A phenylalanine, perched on a helix beside a second phenylalanine, was the landmark of this site on a DNA alkylation repair protein from Burkholderiales. Tryptophans, lysines and arginines lay around it, and the binder was a nanobody. All structures and outcomes here came from computed predictions of the interface, and no affinity was measured.

Target sequence: MDLLIKYHRQLDLDSLARLLQLVQRQSWWDTVDGLAGVVGDILLRARTGQCDVQRHMDMWLSHSNLWVRRVAMLHQLGWKAQTDEAQLLHYALALAPETDFFIRKATGWALRDHARTRPEAVRAFLSQHAQRLSGLTRREAGKHLGGSAAV

Starting nanobody: EVQLVESGGGLVQPGGSLRLSCAASGVTGEIELYGWFRQAPGKGREFVATHDEDDGEVRTNYADSVKGRFTISRDNAGNSVYLQMNSLRAEDTAVYYCLFDLESVSDDPADLAYWGQGTQVTVSS

In silico complex, binder last:
């Protein structure tokens, strides 16, 4: 993990297949989140040269391995104003039916992170989709919005 | 401040059993999410078992490597969490950590300041 983080700037889109294998083989909670950051950095760099590179994550979002789905949900962490909000919210709804703690927590975490940049958009999303989102996801997503999503 | 104390580890032969306990103090409110995690030598911390009570629905999740052998539970007072480990194998050797209130855990789970010291389980013939 530490070596991969150190040299991840030399990785590109061709590295995604290897990273997919690593996520499945190294399905450790803290390792998987580090790999999500690496995947995100690759995709963000590639986006300046191509308009739709994040569609690679559509395949990951529907993957049978939950950790692969978690990486897809988290790949935009820290992107701030560069976040593709439409994709983020779409992914949150796609994963909303899932009952697994790690998926529900990741969905909430990604929304919470985006709320630091776009609080009104996340607040509206949580209100509009309250019946579809788990209590865990709503509470996590709303931690910095001045109100509890735990209702 | 929440303080977590894990206990019940030890040296055990393959096929043996151990019951880990985790006592929490300083916990406020209802604890709906808790779990056990472990770290083997030279590896990252991995999920072992979680208990999730959300919207009146109870879910227990286990890592594939421990399904059918490990059971997570809690006492009725809610201040202690347990991990019953049966049919132990050498690969279960690790330091085991508990977390109460997983919802409140830092976004960086590698920060050991949010984890206790853990309890060592060694499975060796």
């Amino acid at each position: 993990m530490d070596l991969l983080i150190k040299y991840h700037r030399q990785l590109d889109l061709d590295s995604l297949a290897r990273l997919l294998q690593l996520v499945q083989r190294q399905s450790w909670w803290d390792t998987v989140d580090g790999l999500a950051g690496v995947v995100g950095d690759i995709l963000l760099r590639a986006r300046t040269g191509q308009c739709d590179v994040q569609r690679h994550m559509d395949m990951w979002l529907s993957h049978s391995n939950l950790w692969v789905r978690r990486v897809a949900m988290l790949h935009q962490l820290g992107w701030k104003a560069q976040t593709d909000e439409a994709q983020l919210l779409h992914y949150a709804l796609a994963l909303a039916p899932e009952t697994d703690f790690f998926i529900r927590k990741a969905t909430g975490w990604a929304l919470r992170d985006h709320a630091r940049t776009r609080p009104e958009a996340v607040r509206a999303f949580l209100s509009q989709h309250a019946q579809r989102l788990s209590g865990l996801t709503r509470r996590e997503a709303g931690k910095h919005l001045g109100g509890s999503a735990a209702v | 401040e929440v303080q977590l104390v894990e206990s019940g580890g030890g040296l055990v032969q393959p096929g043996g059993s151990l019951r880990l306990s985790c006592a929490a103090s300083g916990v406020t409110g209802e604890i709906e999410l808790y779990g056990w995690f472990r770290q083997a030598p030279g590896k990252g911390r991995e999920f072992v078992a979680t208990h999730d009570e959300d919207d009146g629905e109870v879910r227990t999740n286990y890592a594939d490597s421990v399904k059918g052998r490990f059971t997570i539970s809690r006492d009725n007072a809610g201040n202690s969490v347990y991990l019953q480990m049966n049919s132990l194998r050498a690969e279960d050797t690790a330091v085991y950590y508990c977390l109460f209130d997983l919802e409140s855990v830092s976004d960086d789970p590698a920060d050991l300041a949010y984890w206790g010291q853990g309890t060592q389980v060694t499975v060796s013939s």

Numbering ran sequentially along each chain, with no antibody scheme. Each round was compared with the parent sequence, meaning the best design up to that point.

In round 1, the D52G+D54P+E103G variant declined in predicted affinity. In the parent, D54 of CDR2 formed salt bridges with target R104 and R139, while E103 of CDR3 paired with R139. Binder D52 only grazed the surface. The variant could not be placed confidently, perhaps because removing three acids left this basic patch short of partners.

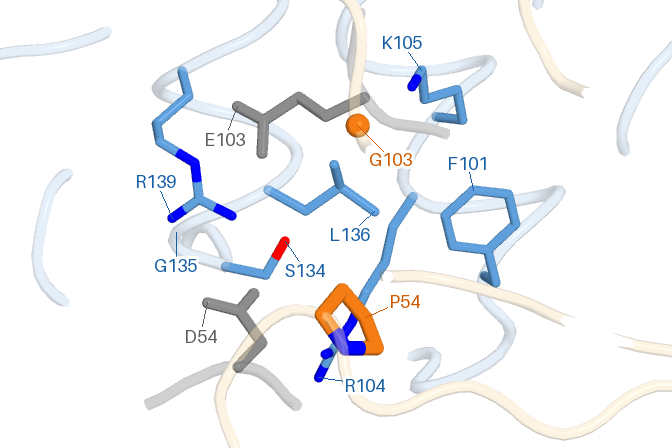
D54P and E103G near target R104, K105 and R139, with old side chains gray, new ones orange and target residues blue. These views use one predicted model apiece and draw its polar contacts as dashes; a bond that most other predictions lack is treated as absent in the text.

In round 2, our computational screen predicted that R59K+P109V would weaken binding. R59 in CDR2 had rested against target T99, close to the like charge of R104, and P109 in CDR3 had lain against target W29. Lysine kept the charge and valine stayed nonpolar, yet no reliable pose emerged, leaving the cause unclear.

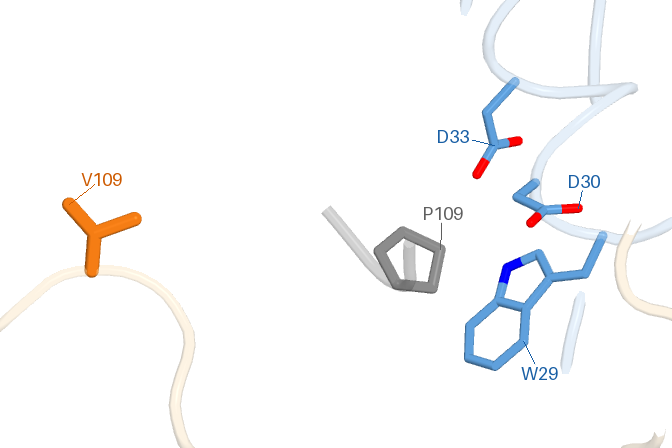
P109V near target W29, D30 and D33, with the variant laid onto the earlier pose.

What V105I+D111F did to predicted binding in round 3 was strengthen it greatly. Within CDR3, D111 had made no steady contact, whereas F111 packed against target W29, F101 and F102. Position 105 stayed marginal with either side chain. The pose shifted, bringing binder E32 onto F101 and L33 onto F102, while framework F37 moved to target W28. Covering the aromatic cluster probably helped, although neither substitution was tested alone. Both entered the parent sequence.

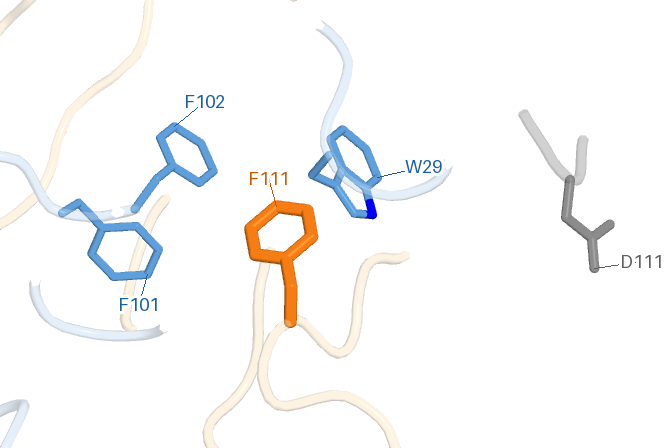
D111F against target W29, F101 and F102, with the old binder laid onto the new pose.

For round 4's D52E+D55E+A110P variant, computed affinity fell. Binder position 52 touched target F101 as before, and the longer E55 traded a hydrogen bond to the backbone of target G135 for packing there and a salt bridge with R138. In CDR3, P110 kept alanine's packing on target K105 and W109 and reached E140, but lost the backbone hydrogen bond to K105. These exchanges did not clearly explain the decline.

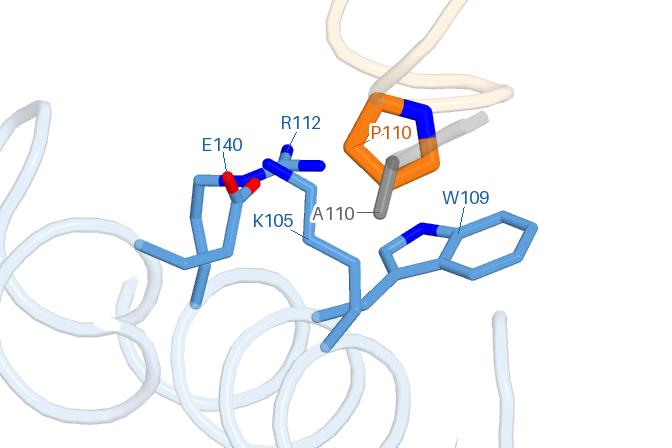
A110P beside target K105, W109, R112 and E140.

In round 5, D52E+A110P was predicted to weaken binding sharply. P110 touched only target W109, binder F111 left target F101, and binder D55 lost its hydrogen bond to G135. This variant differed from the previous one only in lacking D55E, so glutamate at 55 softened the loss in this background, plausibly by reaching target R138.

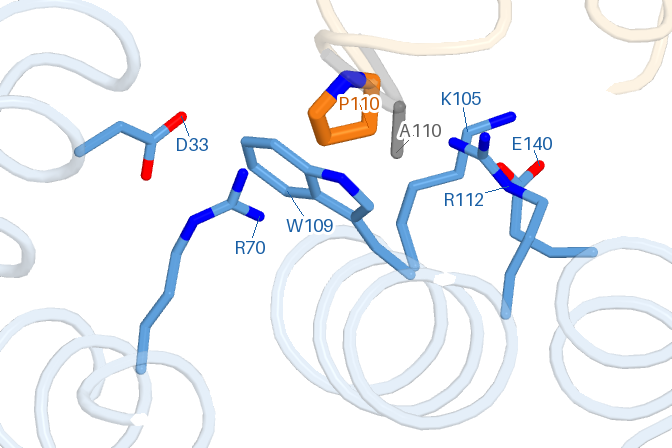
A110P with target K105, W109, R70 and neighboring residues.

The effect of D54Y+R59Q in round 6 was to weaken modelled binding. Y54 lay against target G135 and R139 but gave up aspartate's salt bridge to R139 and hydrogen bond to the L136 backbone. Q59 bonded to target R104 in place of arginine's hydrogen bonds to T99. The pose moved, and binder E32 lost target F101 and K105. Neutral polar groups apparently did not make up for the charged originals.

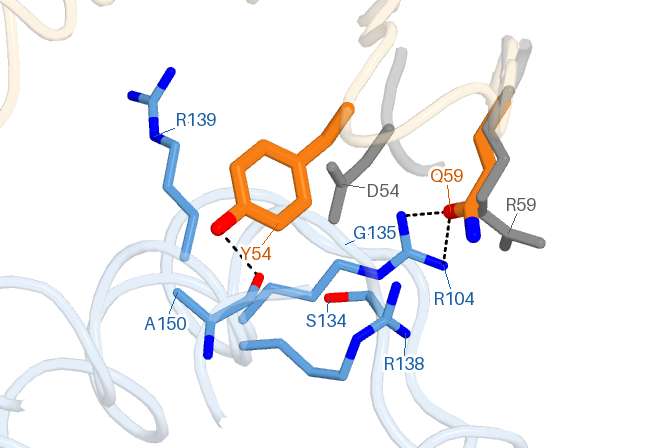
D54Y and R59Q near target R104, G135 and R139, with the old binder laid onto the new pose.

For the E32Y+R59T variant of round 7, predicted affinity dropped steeply. E32 in CDR1 had packed on target F101 and paired with K105, despite the nearby negative charge of E140. Tyrosine lay against target R139 instead, and the short T59 scarcely reached T99. Either the missing charge pair or the lost reach could have been responsible.

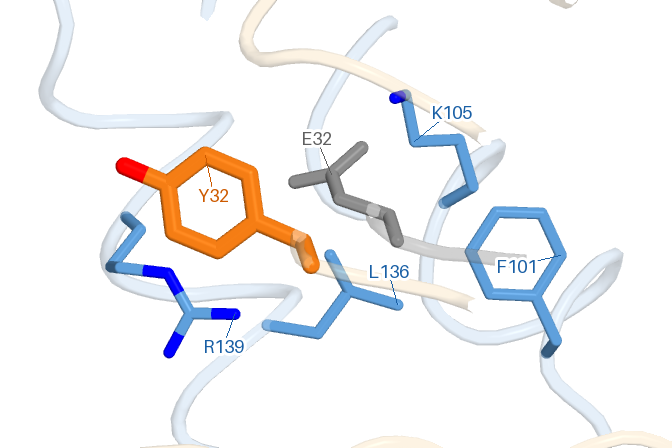
E32Y among target F101, K105, L136 and R139.

In round 8, the screen predicted that A110P+F111D would leave binding about unchanged, so the parent sequence stayed. P110 preserved alanine's contacts, including the backbone hydrogen bond to target K105, and added E140. D111 retained target W29, lost F101 and F102, and formed a salt bridge with target R70 while approaching the like-charged target D33. The new contacts may have offset the lost packing; phenylalanine was evidently dispensable in this combination.

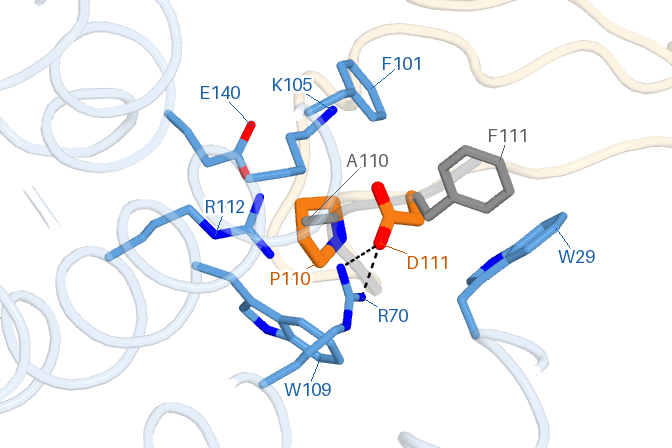
A110P and F111D near target W29, R70, F101, K105 and W109.

What R59W+F111Y did in round 9 was weaken predicted binding severely. The parent's R59 had hydrogen-bonded to target T99, and its F111 had sat among target W29, F101 and F102. With no trustworthy pose for the variant, neither the bulky tryptophan nor the added hydroxyl could be singled out. Every variant replacing R59 had nevertheless fared worse than its parent.

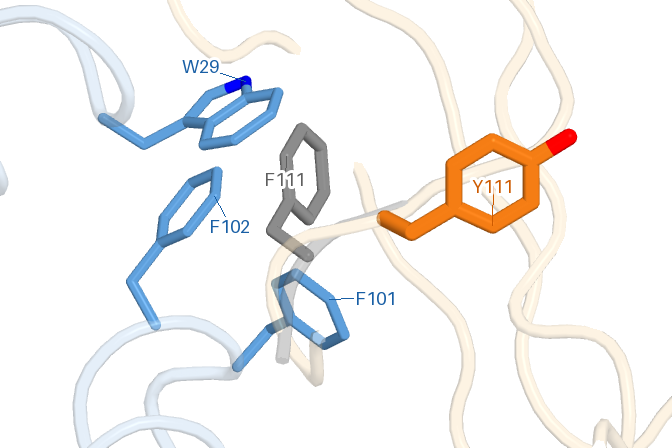
F111Y beside target W29, F101 and F102.

In round 10, the computed affinity of the L33F+D54Q variant declined. F33 in CDR1 covered the same target residues as leucine, F101 and F102. Q54 hydrogen-bonded to target R104 and the T99 backbone but lacked the salt bridge to R139, and binder E32 again lost F101 and K105. As with tyrosine at 54, the missing charge was a plausible cost.

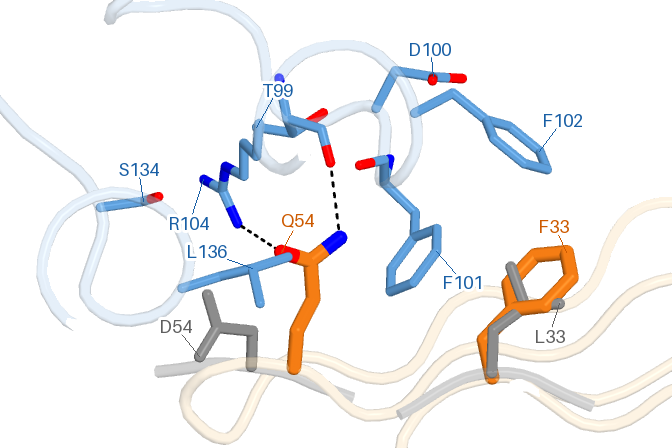
D54Q and L33F near target T99, F101, F102, R104 and L136.

In round 11, D54T+S106R was predicted to weaken binding greatly. Threonine removed the acid facing target R139. In CDR3, S106 had made a backbone hydrogen bond to target R112, so arginine there may have brought like charges together. The model settled on no dependable pose, leaving both explanations tentative.

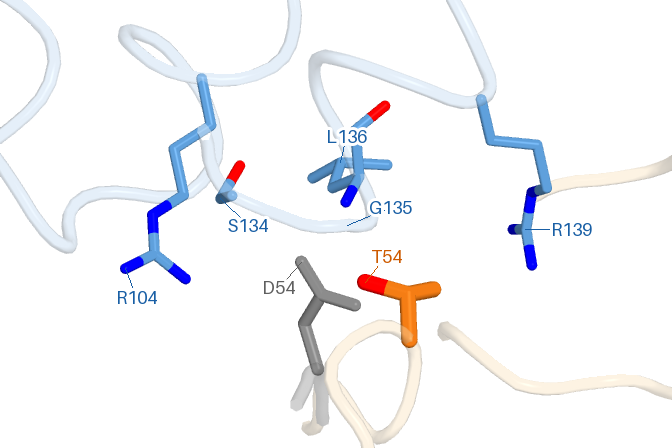
D54T near target R104, G135, L136 and R139.

What D55E+D101L+A110P did to modelled binding in round 12 was strengthen it. Binder D101 in CDR3 had hardly touched the target, but L101 packed against target W29, F101 and F102. E55 again paired with target R138, and P110 rested on K105 and W109. Nearby, binder D107 gained a salt bridge to R112, while framework F47 left W28 and W29. Round 4 had contained D52E in place of D101L and declined, suggesting that leucine suited the aromatic cluster, although omitting D52E may also have mattered. All three substitutions were carried forward.

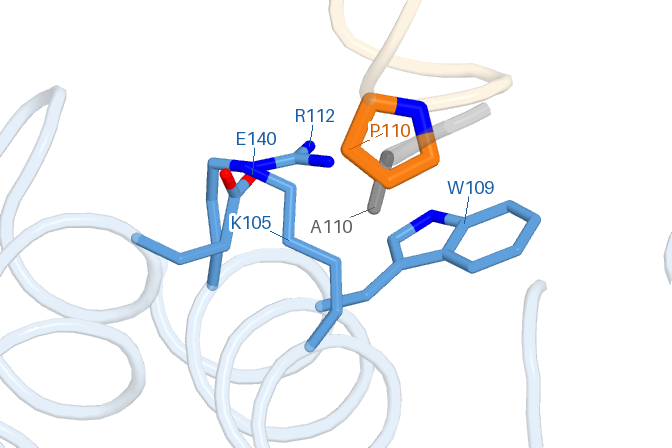
A110P next to target K105, W109, R112 and E140.

For round 13's I105D+P109L variant, predicted affinity held steady, and the parent was kept. Binder position 105 had no lasting contact in either form. P109 had only brushed target W109, whereas L109 made a backbone hydrogen bond to R112. Binder S106 and P110 also gained backbone bonds, perhaps balancing D107's lost salt bridge with target R112.

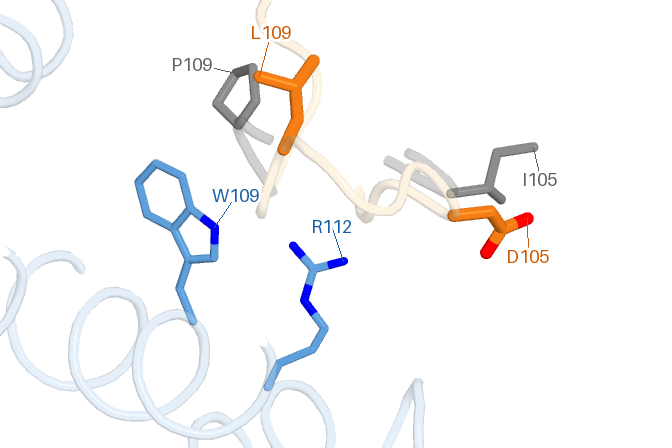
P109L and I105D with target W109 and R112.

In round 14, our screen predicted that E30I+D52E+D108S would leave binding much the same, and none was retained. Position 30 in CDR1 stayed clear of the target, while E52 added a salt bridge to target R104. In CDR3, S108 surrendered aspartate's hydrogen bond to target W109 and salt bridge to R116, but also removed a negative charge near target D113. Gains and losses may have cancelled.

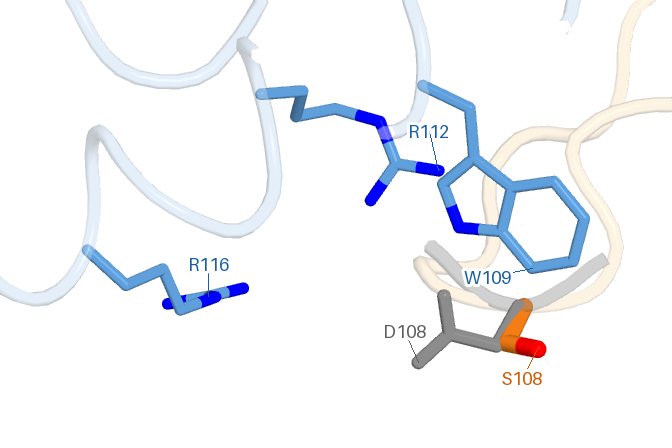
D108S near target W109, R112 and R116.

What E103D+P110V+F111I did to predicted binding in round 15 was leave it essentially as it was. D103 kept the salt bridge to target K143 and added K105, though close to the acidic E140. V110 held target W109 and exchanged K105 for R112. The smaller I111 kept target F101 and K105 but lost W29 and F102, which binder L101 may have covered well enough. The parent sequence stood.

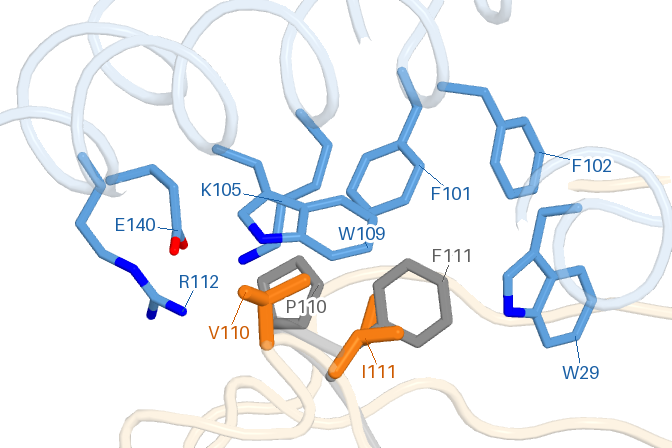
F111I and P110V near target W29, F101, F102, K105 and W109.

The best design overall came from round 12 and carried D55E+D101L+V105I+A110P+D111F. It was predicted to bind far better than the starting nanobody, with moderate confidence in its interface.

Final nanobody: EVQLVESGGGLVQPGGSLRLSCAASGVTGEIELYGWFRQAPGKGREFVATHDEDEGEVRTNYADSVKGRFTISRDNAGNSVYLQMNSLRAEDTAVYYCLFLLESISDDPPFLAYWGQGTQVTVSS

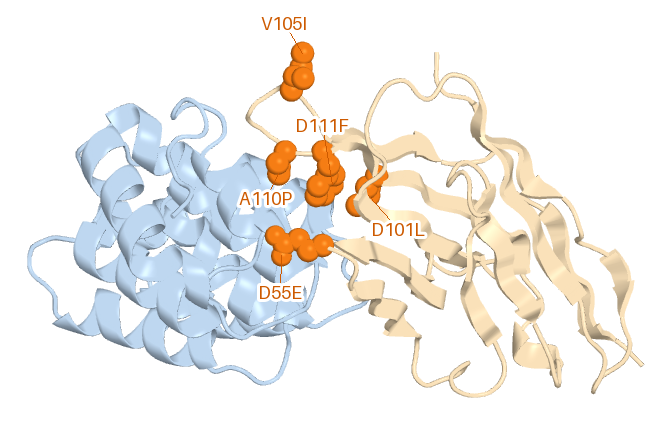
The whole final complex, with the target pale blue, the binder pale orange and side chains that differ from the start as orange spheres.

The predictions favored nonpolar cover for target W29, F101 and F102, supplied mainly by binder L33, L101 and F111, with framework residues against W28. Position 111 had some latitude, since isoleucine and aspartate each held level alongside other substitutions. P110 fitted against target K105 and W109 without being a demonstrated gain by itself.

Around that core, the predictions favored acids facing the target's basic residues: binder E32 at K105, D54 at R139, E55 at R138, E103 at K143, and D107 at R112 and R116. They also favored keeping binder R59 against target T99. Binder positions 30 and 105 made little contact and appeared tolerant. The changes to avoid were neutral residues at 54, replacements for R59 and, on thinner evidence, tyrosine at 32 or arginine at 106, bearing in mind that each was tried only together with other substitutions.